The target is a thioesterase domain-containing protein from Betaproteobacteria, possibly a single domain of it: MLGAMLDDVTAVLVTATLEPGAFCATLSLNTSFLAPAGVGTLNGRASFERRGANICNVRGEIWQGDTLVASAAAVCMVRRPRQAAAQVRPDR

The starting design was a 68-residue minibinder: QRILENFRVPFGPKPSEKQMREFRRVARRLLKEADEDPDYELVLFTTYFPDKDGKPRTAQEIALEELN

A model of the two together, with the target as the first chain:
């Protein structure tokens, strides 16, 4: 469950930064389960550790209140269909 | 740090196509700002709401409930 949330929040961050038609493929997701989650809402946080043109390193976290419940380090590969990629320079 | 915080994703469902289009528009603006100022960082915040009983569920627990 928490692993799926971590995979989701990291992938959504990467996908939101990409042009339409491009997507990310998660190459690895290394999770750490740090505390149990109680009843109630959970908060996800994702941020880039490194943002490359083709490979991104993304940190994900799941929080409940002030407690870090789980974290993950994701490596994501950007995939671009040939037609979409021909018009875009994401790395400049 | 600028935050892309309007992704509110209930556990399970993914954002609609309309929501993803808006998220991409905002993210591209914020990313441009982060590239111009090394002190800013693009961060996604989201909230996972409890399923039906106010408790987060593991994927295994949800699968068992679907069998019932």

The site on the target combines a helical face (including M5, D8, V9, V12, L13, A16 and T17), a loop through L18 and P20, and a strand running from L42 to F48, with T41 just before it and R51 beyond. All structures and outcomes here were computed, not measured. The starting design had no reliable predicted placement on the target, so its residues had no contacts to assign.

The first mutant combined L4Q in the binder's first strand with L44I and F49L in its second. The modelled interface deteriorated. The binder still had no clear position, leaving no contacts to explain why.

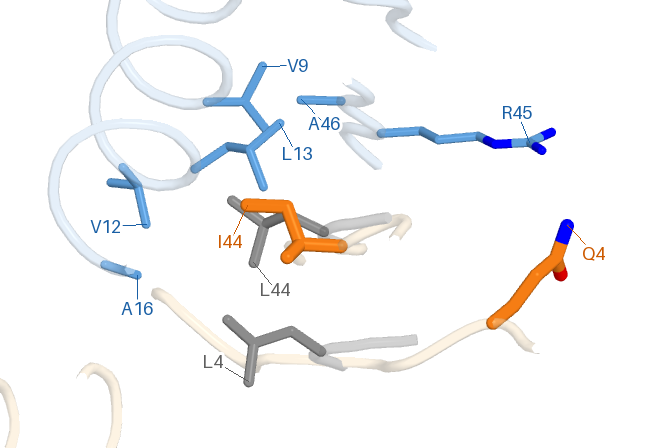
L44I and L4Q near target V9, V12 and L13, with old side chains gray, new ones orange and target residues blue. In every panel, a dashed line is a polar contact in that particular model; the description keeps to bonds found in a majority of the models.

Again from the start, R28F put an aromatic ring on the binder's first helix, while L42Q and V43Y altered its second strand. This caused a deterioration, and the placement stayed uncertain.

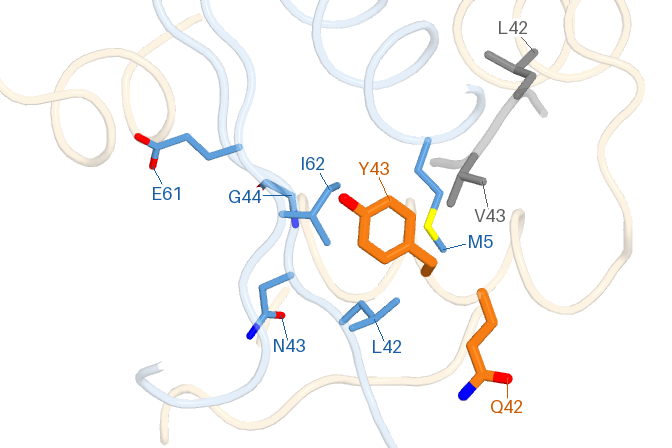
V43Y and L42Q near target L42, N43 and G44, with the old binder laid onto the new pose.

R24Q removed a charge from that helix, and L42A shortened a strand side chain. The modelled interface deteriorated, with no dependable pose to interpret.

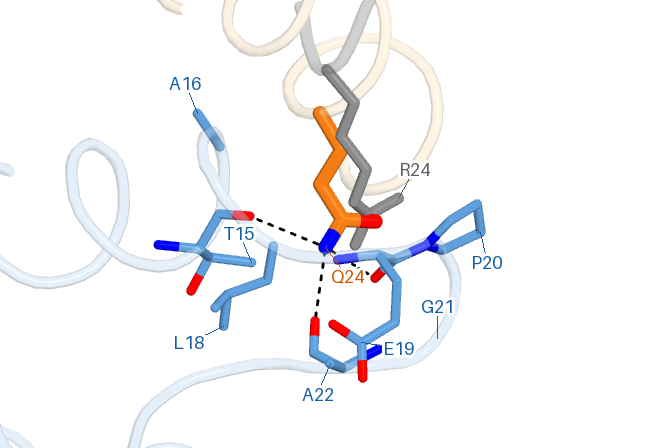
R24Q beside target T15, A16 and L18.

L44E and F49S made two hydrophobic positions on the second strand polar. The result was a poorer modelled interface and a binder that remained unplaced.

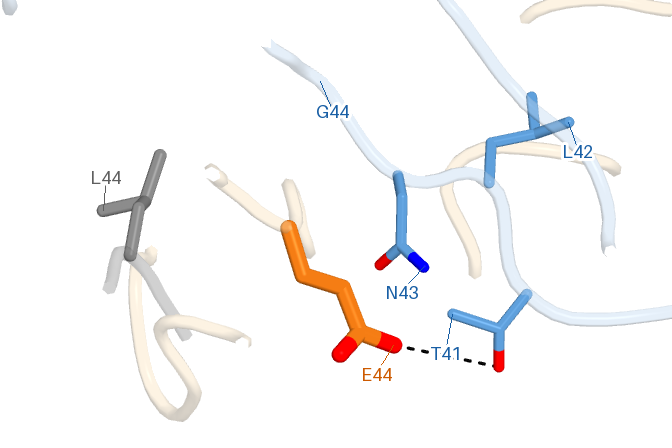
L44E near target T41 to G44, with the old binder laid onto the new pose.

Another mutant spread F23H, L42Y and A59Q across the first helix and the second and third strands. The modelled interface deteriorated without settling, so the starting sequence remained the best design so far.

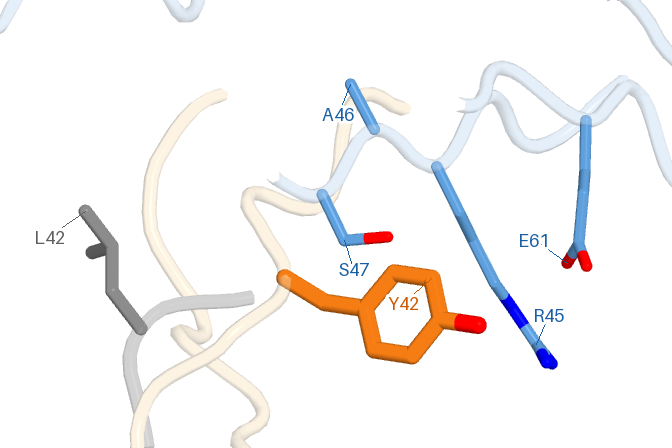
L42Y near target R45, A46 and S47, with the old binder laid onto the new pose.

L31A trimmed a helix side chain, and T46I replaced a strand hydroxyl with hydrocarbon. The modelled interface improved, a credible pose appeared, and both substitutions were kept. Binder A31 rested against target T17, while I46 packed against target V9 and V12 and hydrogen-bonded, backbone to backbone, with target G44. Isoleucine plausibly suited the two valines better than threonine, although the smaller helix residue may also have let the binder approach.

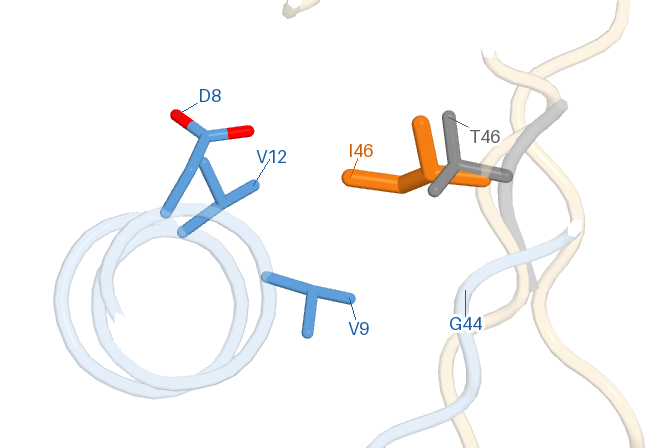
T46I among target D8, V9, V12 and G44.

F45I and F49E replaced two phenylalanines on the binder's second strand, one lying against target R45 and the other grazing target T41. Together they improved the modelled interface and were carried forward. I45 made only light contact, but E49 hydrogen-bonded to target T41. Binder E41 also gained a hydrogen bond to target S47, and the backbone of A59 one to target D8. Polar partners probably suited these hydroxyl-bearing target residues, though neither substitution was tested alone.

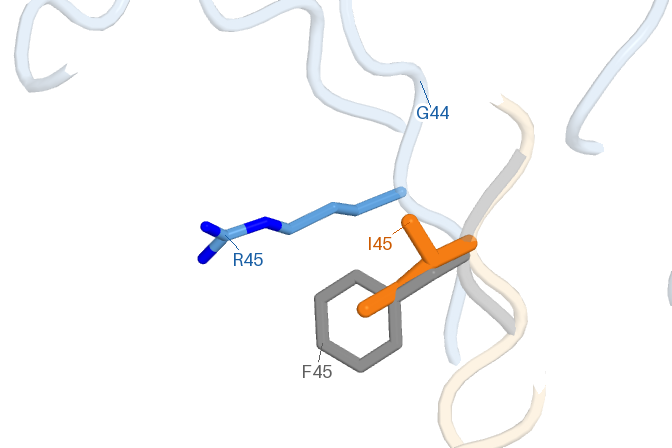
F45I beside target G44 and R45.

R28Y, D35E and E49G altered three contacts: binder R28 lay against target T17 and L18, D35 formed a salt bridge with target R51, and E49 bonded to target T41. The modelled interface deteriorated sharply. Y28 only brushed target A16 and L18, G49 lost the hydrogen bond, and E35 made no lasting contact despite keeping its charge. The salt bridge may have depended on side-chain length, but any of these losses could have contributed.

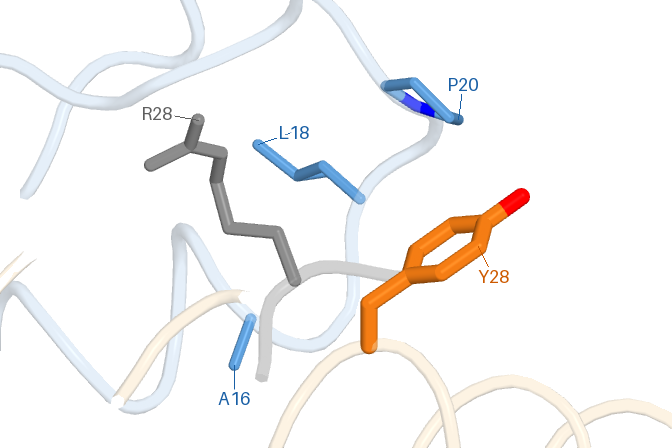
R28Y near target A16, L18 and P20, with the old binder laid onto the new pose.

The next mutant carried A31G, V43A and Y48W. Binder A31 had touched target T17 and R51, and V43 had skimmed target R45 to S47. Y48 had packed against target M5 and L42, hydrogen-bonded to D8, and paired its backbone with L42. A large deterioration followed, and the pose became unreliable. Tryptophan lacks tyrosine's hydroxyl and glycine can destabilize a helix, so there was more than one plausible cause.

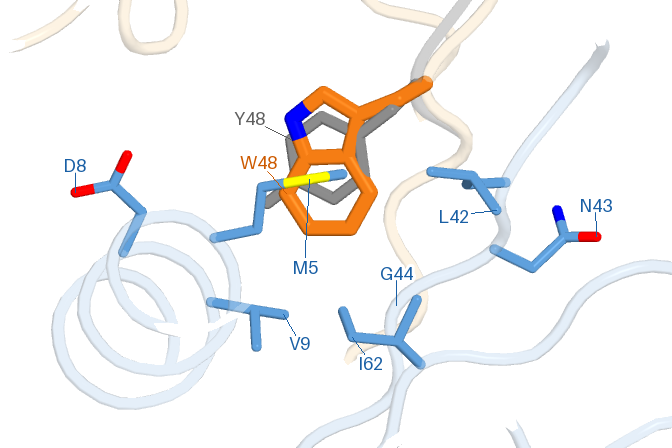
Y48W near target M5, D8 and L42.

R28Y and V43A were then paired, changing the helix contact with target T17 and L18 and the light strand contact around target R45. The modelled interface deteriorated greatly, leaving no trustworthy pose. Each substitution had appeared in an earlier unfavorable mutant, but never alone, so the blame could not be divided.

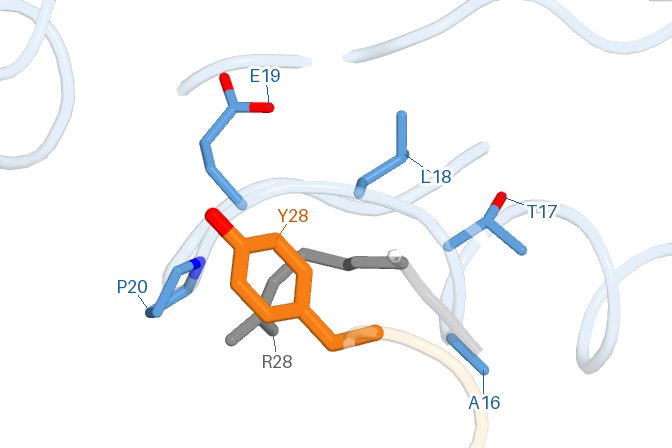
R28Y beside target T17, L18 and P20.

P13G changed a binder loop residue with no persistent target contact. The modelled interface deteriorated. Glycine made no contact either, but the pose shifted: binder F11 and M20 gained hydrophobic contacts, while the hydrogen bonds from Y48 to target D8 and from E49 to target T41 disappeared. Proline's rigidity may have helped hold the binder in position.

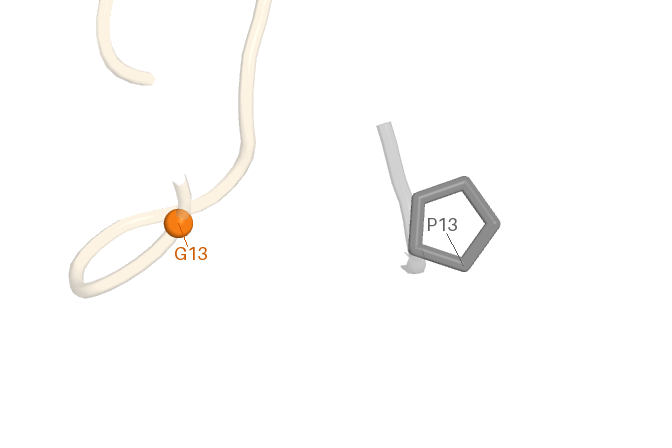
P13G with the old binder laid onto the new pose and no target residue close enough to draw.

L42F, I45Q and Y48I all fell on the binder's second strand. L42 had packed against target L13, I45 had grazed target G44 and R45, and Y48 had engaged target M5, D8 and L42. The deterioration was severe, and the binder lost its defined placement. Isoleucine could not supply tyrosine's side-chain hydrogen bond, and phenylalanine may have crowded target L13.

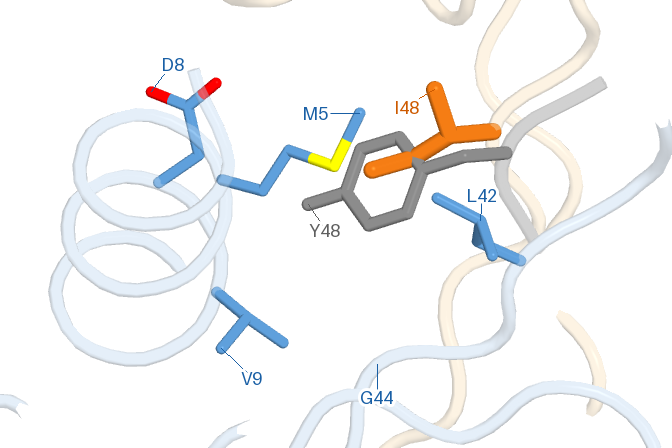
Y48I near target M5, D8 and L42.

K14S and A63R changed loop and third-strand residues without steady target contacts, while P50V replaced a second-strand proline touching target G40. The modelled interface improved greatly, making this the best design so far. V50 packed against target M1 and L42 and formed a backbone hydrogen bond with G40. Valine has the backbone NH that proline lacks and favors strands, so it may have extended the pairing. S14 stayed out of contact, and R63 sat near the like-charged target R45. Binder E65 gained a salt bridge with that arginine, and R24 reached target A16. The gain could not be credited to one substitution.

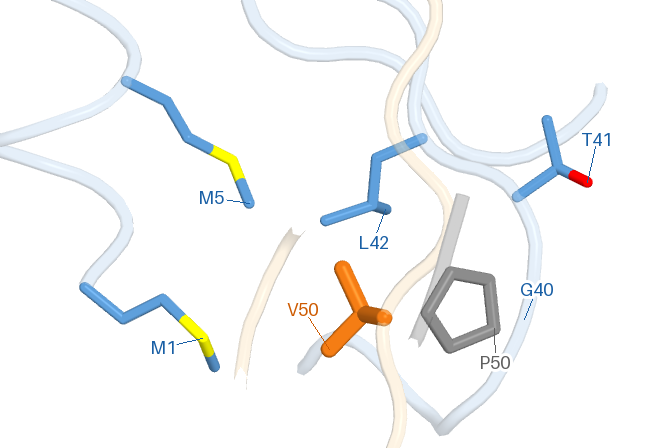
P50V near target M1, G40 and L42.

E41R reversed the charge of a binder strand residue that hydrogen-bonded to target S47. The modelled interface was essentially unchanged, and the substitution was not kept. R41 lay near target R45, a potentially repulsive pairing, while binder Y48 and V50 gained packing against target L42 and V39, respectively. These may have offset the lost bond, or the bond may have mattered little.

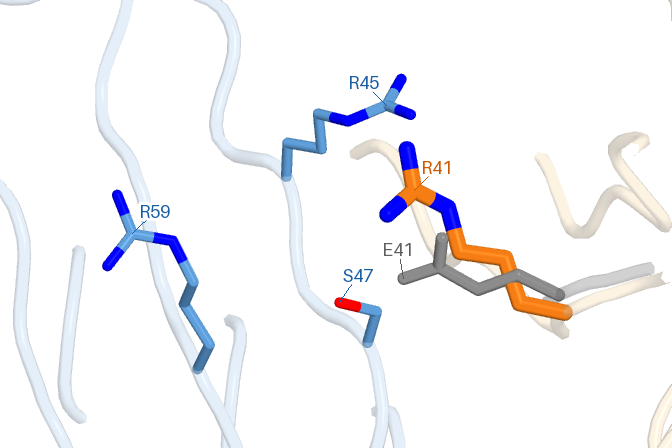
E41R near target R45, S47 and R59.

T47I and E49Q changed binder residues hydrogen-bonded to target N43 and T41, respectively. This time the modelled interface deteriorated markedly. Q49 kept its bond, but I47 could not, and binder E65 lost its salt bridge. The missing threonine hydroxyl was a likely cause, although removing the charge at position 49 may also have mattered.

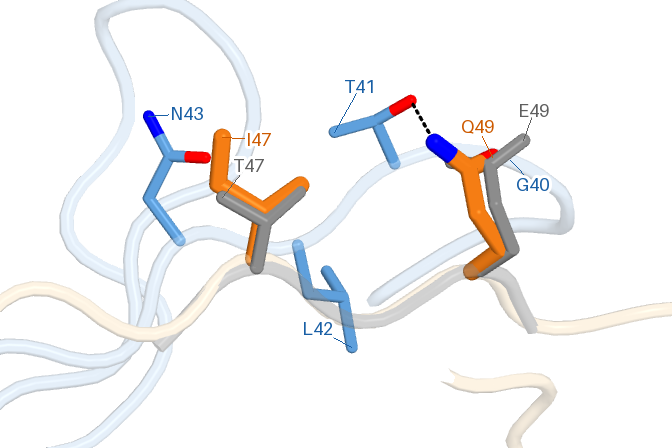
T47I and E49Q along target G40 to N43.

E65L replaced the third-strand glutamate that formed the salt bridge with target R45. The modelled interface improved, and leucine was retained. L65 made only glancing contact with that arginine, and binder E41 lost its bond to target S47. However, binder F23, A31 and Y48 gained packing against target A16, R51 and L42, respectively. A small readjustment of the binder seems to have outweighed the salt bridge.

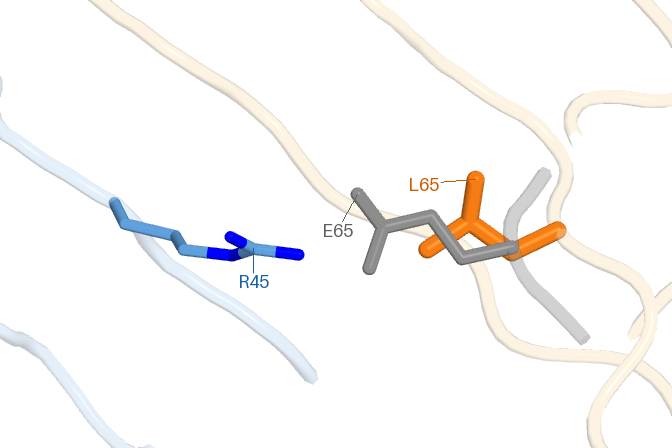
E65L beside target R45.

The best design overall carried K14S, L31A, F45I, T46I, F49E, P50V, A63R and E65L, and its confidently predicted interface was a large improvement on the start: QRILENFRVPFGPSPSEKQMREFRRVARRLAKEADEDPDYELVLIITYEVDKDGKPRTAQEIRLLELN

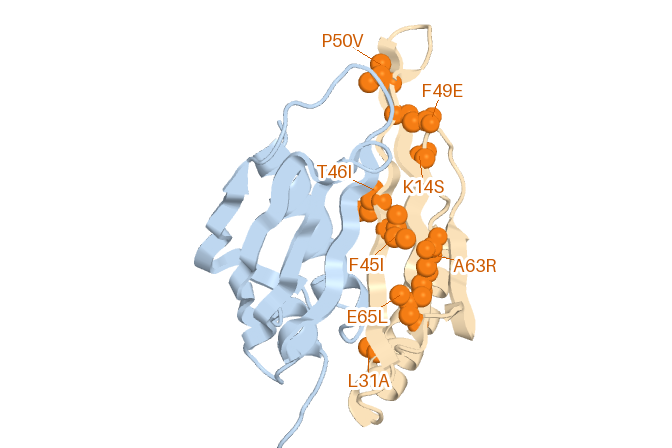
The final complex, with the target pale blue, the binder pale orange and side chains that differ from the start as orange spheres.

For this target, the predictions favor a binder strand that pairs its backbone with target L42, G44 and A46. On one face, aliphatic side chains at binder positions 42, 44 and 46 cover target V9, V12 and L13, while Y48 combines packing on target M5 and L42 with a hydrogen bond to D8. On the other, T47 and E49 supply polar partners for target N43 and T41. Valine at binder position 50 belonged to a large gain, although its contacts were not prominent in the final model.

The binder's helix completes the predicted interface, with small A27 and A31 against target A16 and T17, F23 also against A16, long R24 and R28 reaching the region around target L18, and D35 pairing with target R51. The predictions argue against glycine at binder position 13 and, less certainly because the substitutions came in groups, against replacing R28, D35, V43, T47 or Y48. They do not call for a salt bridge to target R45: at binder position 65, leucine was favored over glutamate.